Client: The target is 7,8-dihydroneopterin aldolase from Betaproteobacteria: MRTAVRLKGLQLYAYHGLIAEERSLGQRFIFDVSCQLSEVCSHDDDQLQHSVGYDTLAEGISNISASEKFNTLEALAEAIARLLLFRHAAIESIDVSVTKHSPPMPFISEAASVEVSLGRAEMSRAS

The starting nanobody, numbered sequentially like the target: EVQLVESGGGVVQPGGSLRLSCVASRITYFYAGTAWYRQTPGNQRDWLATIYSSGSTDYADSVKGRFTVSRDNAKNTVYLQMNSLRPEDTALYYCRDEVLKYWGQGTLVTVSS

This is the structural model for those sequences.
Amino acid sequence: MRTAVRLKGLQLYAYHGLIAEERSLGQRFIFDVSCQLSEVCSHDDDQLQHSVGYDTLAEGISNISASEKFNTLEALAEAIARLLLFRHAAIESIDVSVTKHSPPMPFISEAASVEVSLGRAEMSRAS
Amino acid sequence: EVQLVESGGGVVQPGGSLRLSCVASRITYFYAGTAWYRQTPGNQRDWLATIYSSGSTDYADSVKGRFTVSRDNAKNTVYLQMNSLRPEDTALYYCRDEVLKYWGQGTLVTVSS
Repeated sequence: MRTAVRLKGLQLYAYHGLIAEERSLGQRFIFDVSCQLSEVCSHDDDQLQHSVGYDTLAEGISNISASEKFNTLEALAEAIARLLLFRHAAIESIDVSVTKHSPPMPFISEAASVEVSLGRAEMSRAS
Repeated sequence: EVQLVESGGGVVQPGGSLRLSCVASRITYFYAGTAWYRQTPGNQRDWLATIYSSGSTDYADSVKGRFTVSRDNAKNTVYLQMNSLRPEDTALYYCRDEVLKYWGQGTLVTVSS
């Protein structure tokens, strides 16, 4: 049996971006996370020890977003993915999406988004 | 921004021991995963050991049984205990935060008679 845990639409105010105004004034970011768990035969024990609490996912995202100002959404998404994989042994792979609504550019768009996909086997040592 | 500081390097005779320390100046992500690497002149940095948030550890074959990585959460410190040191262990030793990929500045270990 394959099980996924998802946190969808977590909104945080933060200061990520390359543009000076983004880093000083901030904006709202939206986070989506999908965790593929290690395979299990059943969920009969009805316990979280073989799963991941969605509140712990939200806490991890909030902590990393509040602690640093990332230049790119790619770096922010990768850092979130790595943090959650390192913290939660039950996660086999993770997809992290970070979205800016109304990005500060001379165009009209609903949003701009980056998605990072990372598996536990793909967490490479330094190059 | 996380900054990592290694300490405890020095000169030791073959067969001796040293304990290296890695302290983070900000600890928001420190406990998720910390690794030790070493580098000799003209070579890439070699991975040695990792300690995960669970307390689980992983070691390179070249140091397994001689080196032990551990953590003291109260002191925000990760340690590398190095025993049975050999001249080949002479290197600049780094800790690395595996979440943000930040390196420390390194501490020199010299094993010589």

Consultant: All structures and outcomes here come from comparing computed predictions, not from measurements.

Client: The first step makes Lys101→Gln and Tyr102→Arg in the binder's CDR3. Lys101 forms a salt bridge with target Glu78 and rests against target Arg82, while Tyr102 has no steady partner. What happens?

Consultant: The pair ranks higher and becomes the working design. Gln101 hydrogen-bonds to Glu78 and stays against Arg82, while Arg102 gains a salt bridge to target Glu68. Moving the positive charge away from Arg82 may help, but neither change is isolated.

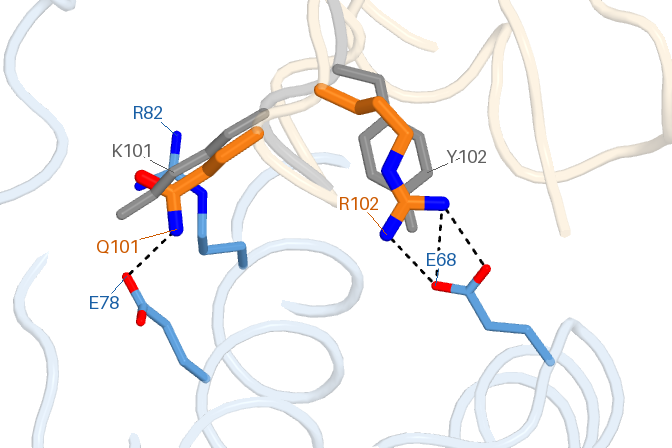
Lys101→Gln and Tyr102→Arg near Glu68, Glu78 and Arg82, with old side chains gray, new ones orange and target residues blue. Only one of the repeated predictions is pictured each time, with dashes for its possible hydrogen bonds; a bond that most other predictions lack is treated as absent in the text.

Client: What about Glu98→Phe in CDR3? Glu98 holds target Arg82 by a salt bridge and a backbone hydrogen bond, and leans on target Phe86.

Consultant: It is strongly disfavored by the calculation, and no reliable pose emerges. A bulky, uncharged ring presumably cannot replace the acid facing Arg82.

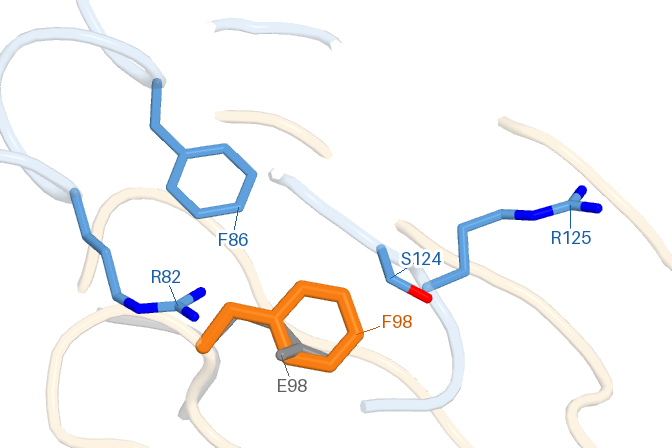
Glu98→Phe near target Arg82 and Phe86.

Client: Next come Tyr29→His in CDR1 and Arg102→Tyr. Tyr29 currently just grazes target Arg87, and Arg102 pairs with target Glu68.

Consultant: The prediction is about level, so the working design stands. His29 also grazes Arg87, and Tyr102 finds no partner. The Glu68 salt bridge seems dispensable here.

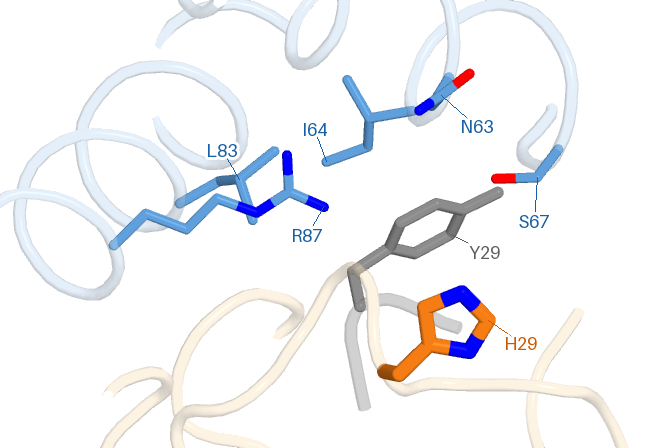
Tyr29→His near target Asn63, Ile64, Ser67 and Arg87.

Client: And Gly33→Lys in CDR1 with Ser53→His in CDR2? Both old residues brush target Phe86, and Ser53 also brushes target Arg87.

Consultant: They come out far behind in the prediction, without a dependable pose. Either larger side chain could crowd this spot, and lysine might repel Arg87.

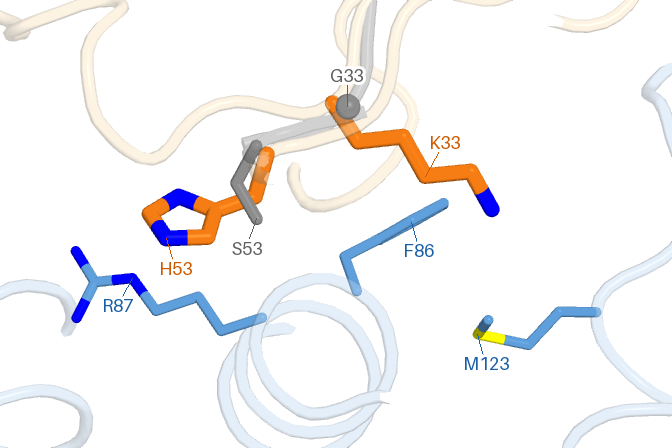
Gly33→Lys and Ser53→His, overlaid on the earlier pose, near target Phe86 and Arg87.

Client: Suppose Tyr29→His comes with Gln101→Lys. Tyr29 skims target Arg87, and Gln101 touches target Glu78 and Arg82.

Consultant: The ranking hardly moves, and neither is kept. His29 settles against target Ile64 and Glu68, and Lys101 restores the Glu78 salt bridge. Either an amide or an amine apparently suits that acid.

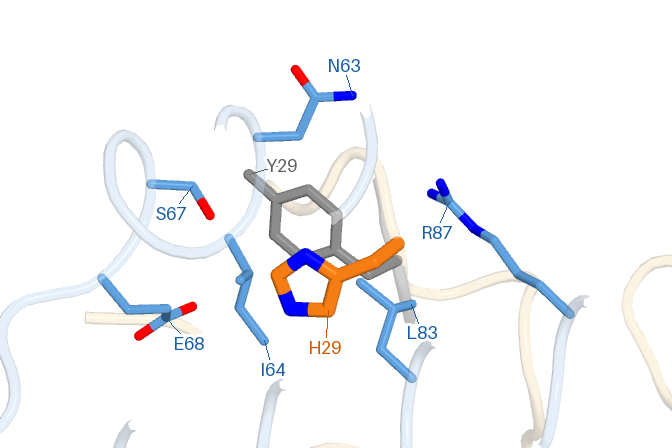
Tyr29→His near target Ile64, Glu68 and Arg87.

Client: How about Glu98→Ser with Gln101→Trp? Both old residues contact target Arg82, with Glu98 also reaching target Phe86 and Gln101 target Glu78.

Consultant: That ranks lower, and the binder docks differently. Ser98 lies loosely by target Ile64, Ser67 and Glu68, while Trp101 meets target Asn63. Losing both polar anchors probably releases the original pose.

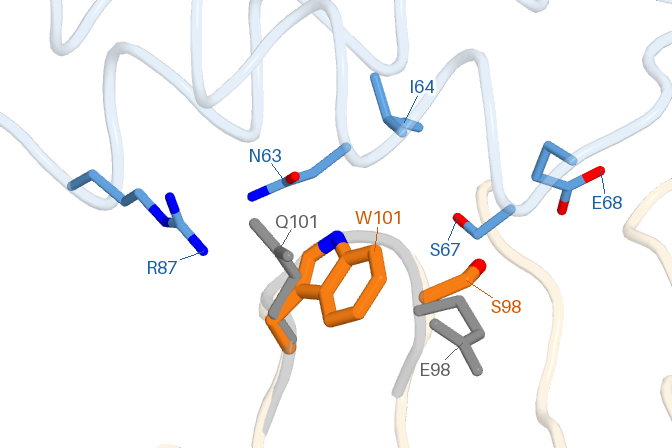
Glu98→Ser and Gln101→Trp, with the old binder overlaid on the new pose, near target Asn63, Ile64 and Ser67.

Client: Now Ala32→Pro in CDR1 with Arg102→Gly. Ala32 lightly touches target Leu83 and Phe86, and Arg102 bridges to target Glu68.

Consultant: The calculation has no real preference, so nothing carries forward. Pro32 nestles against Leu83, Phe86 and target Arg87. Gly102 loses Glu68, but binder Glu1 and Tyr31 pick it up, perhaps compensating.

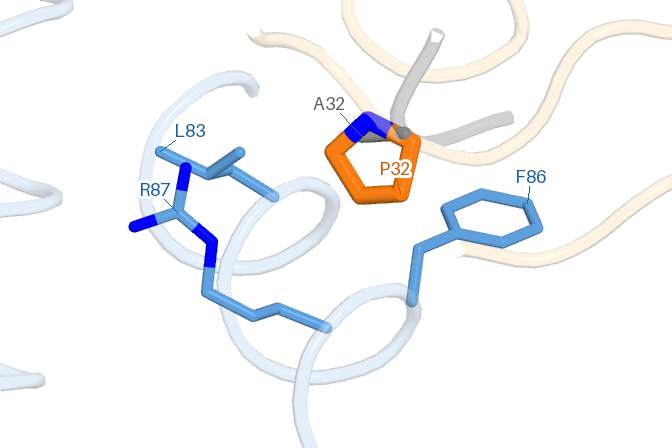
Ala32→Pro near target Leu83, Phe86 and Arg87.

Client: What of Val99→Leu and Gln101→His in CDR3? Val99 sits on target Leu83, and Gln101 contacts target Glu78 and Arg82.

Consultant: They are expected to hurt badly, and the model finds no convincing placement. Leucine may be too long for valine's niche, though histidine could share the blame.

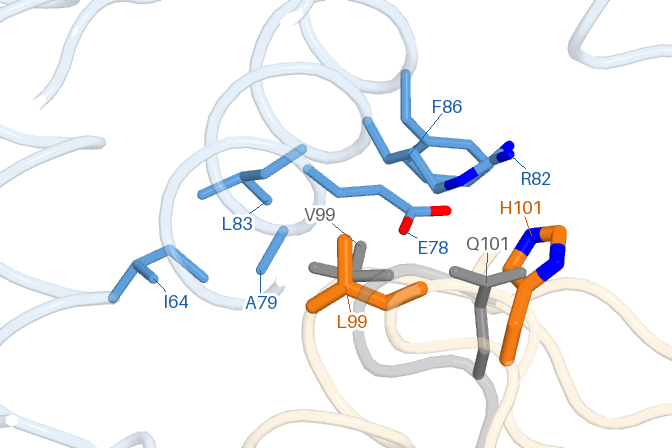
Val99→Leu and Gln101→His near target Glu78, Arg82 and Leu83.

Client: And Tyr29→Phe alone, where the tyrosine only brushes target Arg87?

Consultant: It ranks about the same and is not adopted. Phe29 has no steady contact, suggesting that the hydroxyl contributes little in this design.

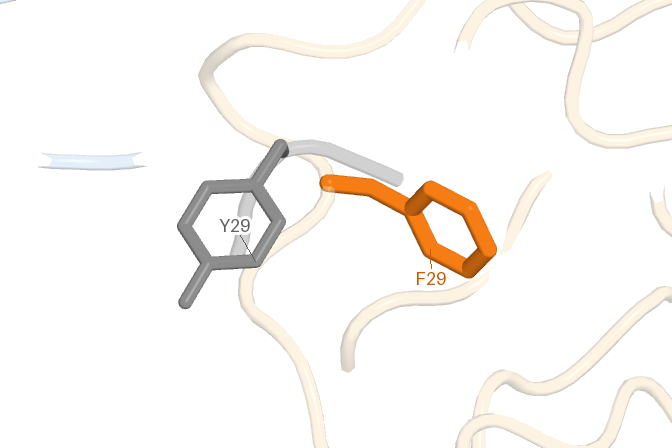
Tyr29→Phe, with the old binder overlaid on the new pose and no target residue near enough to draw.

Client: The next step pairs Tyr52→Glu in CDR2 with Val99→Leu. The old residues lie against target Phe86 and Leu83, respectively.

Consultant: The calculation heavily disfavors it and yields no trustworthy pose. A charge is a poor partner for Phe86's ring. Leu99 is again suspect, though it never appears alone.

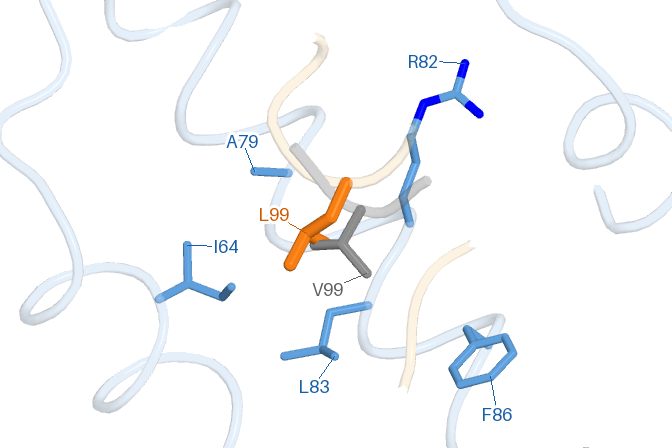
Val99→Leu near target Ala79, Leu83 and Phe86.

Client: What about Ser53→Thr with Arg102→Pro? Ser53 skims target Phe86 and Arg87, and Arg102 pairs with target Glu68.

Consultant: This ranks far lower. Neither new residue holds a contact. Binder Tyr31 and Val99 gain some, but framework Tyr37 lets go of target Ala126. Since other replacements at 102 are tolerated, proline's rigidity or threonine's branching may be responsible.

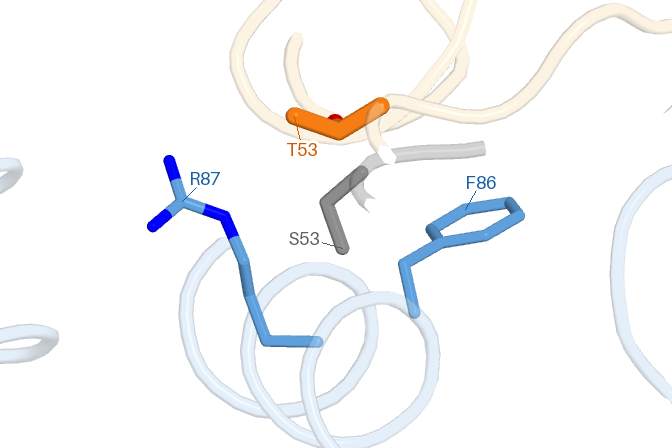
Ser53→Thr near target Phe86 and Arg87.

Client: Then Tyr31→Asp in CDR1, where the tyrosine makes glancing contact with target Arg87?

Consultant: It comes out ahead in the prediction and joins the working design. Asp31 forms a salt bridge with Arg87, and binder Tyr29 now hydrogen-bonds to target Ser67 and rests on target Leu83. The charge pair likely steadies the whole loop.

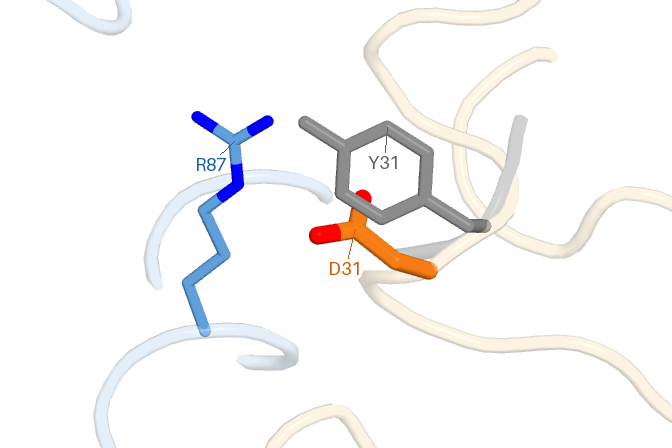
Tyr31→Asp beside target Arg87.

Client: How does Leu100→Gly fare? This CDR3 leucine leans on target Glu68.

Consultant: It is expected to hurt, so leucine stays. Gly100 has no steady contact, and although binder Val99 gains target Ala79, binder Tyr29 loses target Ser67 and Leu83. Glycine may loosen CDR3 and unsettle its neighbors.

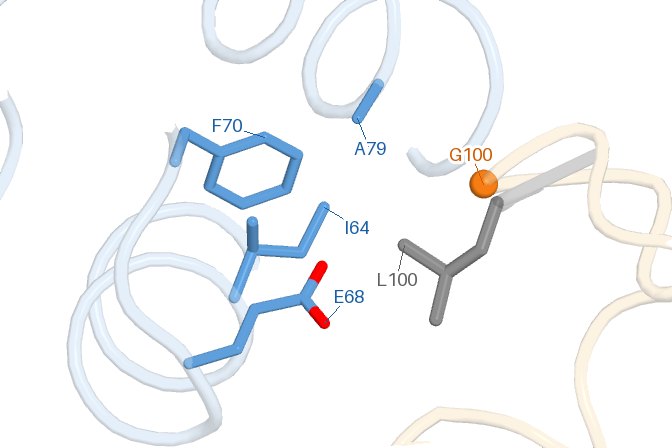
Leu100→Gly near target Ile64, Glu68 and Phe70.

Client: And Ala32→Leu with Arg102→Asn? Ala32 grazes target Leu83, Phe86 and Arg87, while Arg102 bridges to target Glu68.

Consultant: The pair ranks lower. Leu32 makes no firmer contact, and Asn102 loses Glu68. Binder Val99 gains Phe86, but binder Arg96 and Trp103 leave target Ala126. Those losses may add up.

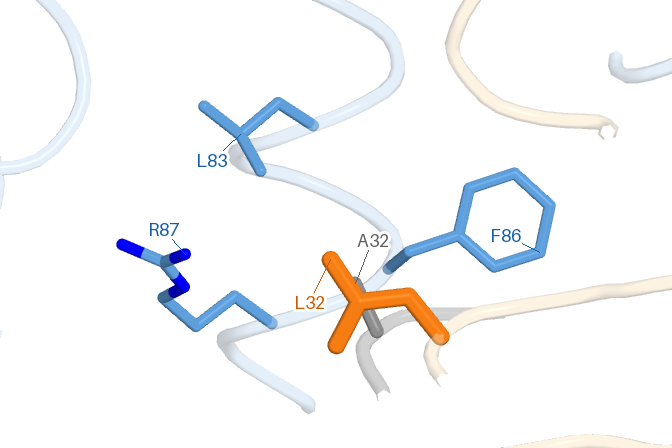
Ala32→Leu near target Leu83, Phe86 and Arg87.

Client: Next are Tyr29→Lys and Arg102→Gln. Tyr29 now lies against target Asn63, Ile64 and Leu83, hydrogen-bonding to the backbone of the first two and to target Ser67. Arg102 holds target Glu68.

Consultant: The calculation disfavors them. Neither replacement finds a partner. A flexible, charged lysine probably covers that partly hydrophobic patch poorly, though the lost salt bridge may also matter.

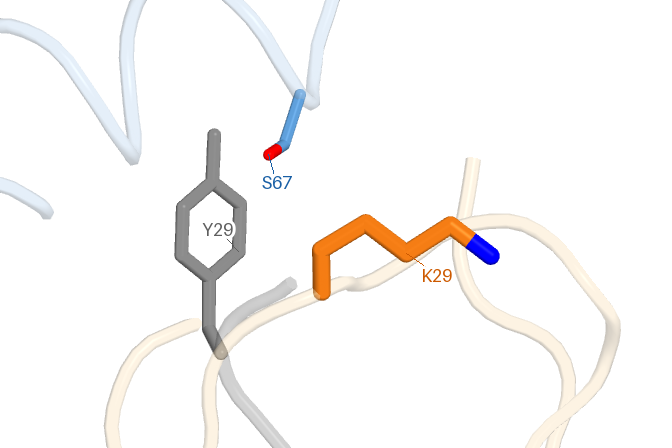
Tyr29→Lys, with the old binder overlaid on the new pose, near target Ser67.

Client: What about Tyr52→Asn with Arg96→Leu in CDR3? Tyr52 rests on target Phe86. Arg96 touches target Ala126 and sits near the like charge of target Arg82.

Consultant: They come out far behind in the prediction. Asn52 and Leu96 only brush Phe86 and Ala126, while binder Glu98 and Gln101 lose their bonds to Arg82 and target Glu78. Despite the repulsion, Arg96 may organize CDR3, or the missing ring may be what matters.

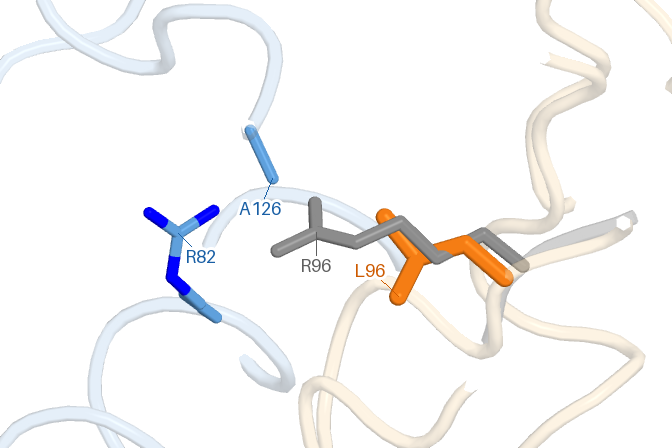
Arg96→Leu near target Arg82 and Ala126.

Client: And Ser53→Tyr? The serine now hydrogen-bonds to the backbone of target Phe86 and Arg87 and leans on the latter.

Consultant: No clear effect is expected, so serine remains. Tyr53 lies against Arg87 without those bonds, and binder Tyr29 loses its bond to target Ser67. Evidently a large ring can fit here.

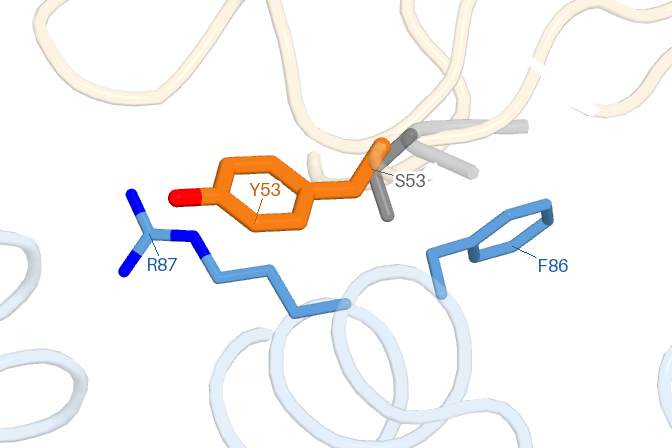
Ser53→Tyr near target Phe86 and Arg87.

Client: Suppose Ser53→Ile comes with Arg102→Tyr, replacing the serine at target Phe86 and Arg87 and the arginine at target Glu68.

Consultant: That ranks much lower. Ile53 touches Arg87 without hydrogen bonds, and Tyr102 hydrogen-bonds to Glu68. Binder Tyr29 loses its bond to target Ser67, and binder Leu100 leaves Glu68. As with threonine, branching next to the backbone at 53 may strain the loop, but neither case is isolated.

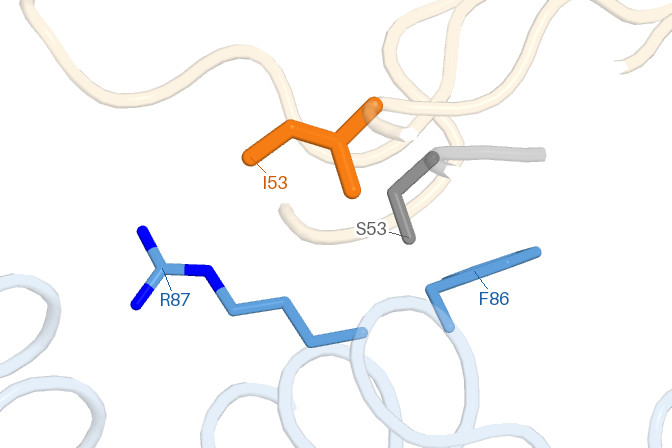
Ser53→Ile near target Phe86 and Arg87.

Client: What about Tyr29→Phe with Ser53→Gly? Tyr29 contacts target Asn63, Ile64, Ser67 and Leu83, and Ser53 bonds to the backbone of target Phe86 and Arg87.

Consultant: The calculation favors this pair, and both are kept. Phe29 covers the same four residues without hydrogen bonds, and Gly53 bonds backbone to backbone with Phe86. Binder Ala32 settles on Arg87, while binder Leu100 leaves target Glu68. Glycine may allow a closer approach, but Phe29's earlier neutral result predates Asp31, so the credit cannot be divided.

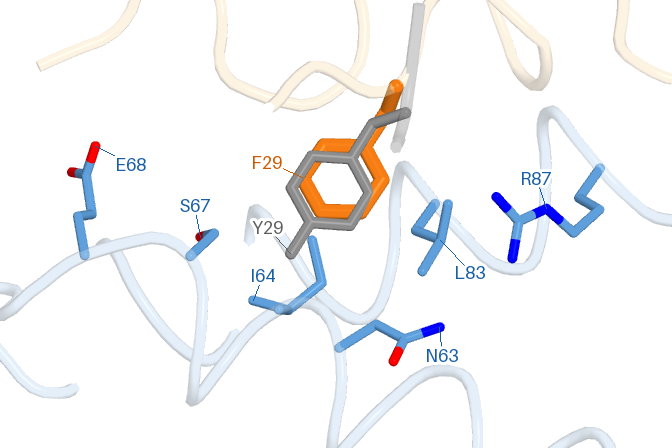
Tyr29→Phe near target Asn63, Ile64, Ser67 and Leu83.

Client: Which design is best overall?

Consultant: This one, carrying Tyr29→Phe, Tyr31→Asp, Ser53→Gly, Lys101→Gln and Tyr102→Arg. It ranks far higher than the start, with a confidently predicted interface: EVQLVESGGGVVQPGGSLRLSCVASRITFFDAGTAWYRQTPGNQRDWLATIYGSGSTDYADSVKGRFTVSRDNAKNTVYLQMNSLRPEDTALYYCRDEVLQRWGQGTLVTVSS

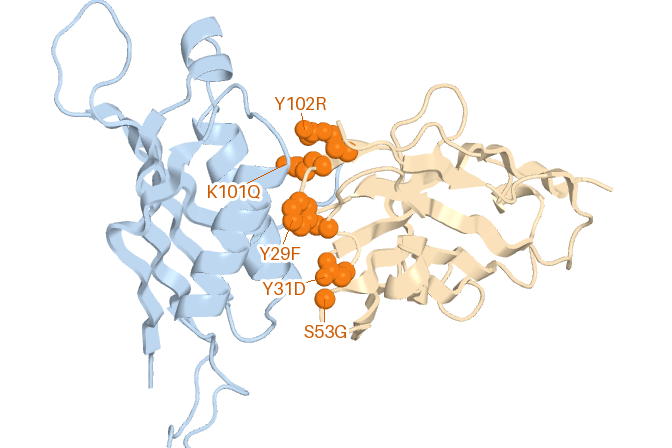
The final complex, with the target pale blue, the binder pale orange and the changed side chains as orange spheres.

Client: So what does this target want from a binder?

Consultant: The predictions favor acids facing its helical arginines: binder Glu98 at target Arg82 and binder Asp31 at target Arg87. They favor hydrophobic cover alongside, with a ring at binder 29 over target Ile64 and Leu83, binder Val99 on Leu83, and binder Tyr52 on target Phe86. Glycine suits binder 53, at least together with Phe29.

Target Glu78 accepts glutamine or lysine at binder 101. Binder Arg102 complements target Glu68 but appears less essential. Binder Tyr37, Trp47, Arg96 and Trp103 hold the target's tail at Arg125 and Ala126.

The clearest changes to avoid are phenylalanine at binder 98 and glycine at 100. On weaker evidence from paired changes, the predictions also disfavor leucine at 96 or 99, lysine at 29 or 33, losing the ring at 52, threonine or isoleucine at 53, rings at 101 and proline at 102.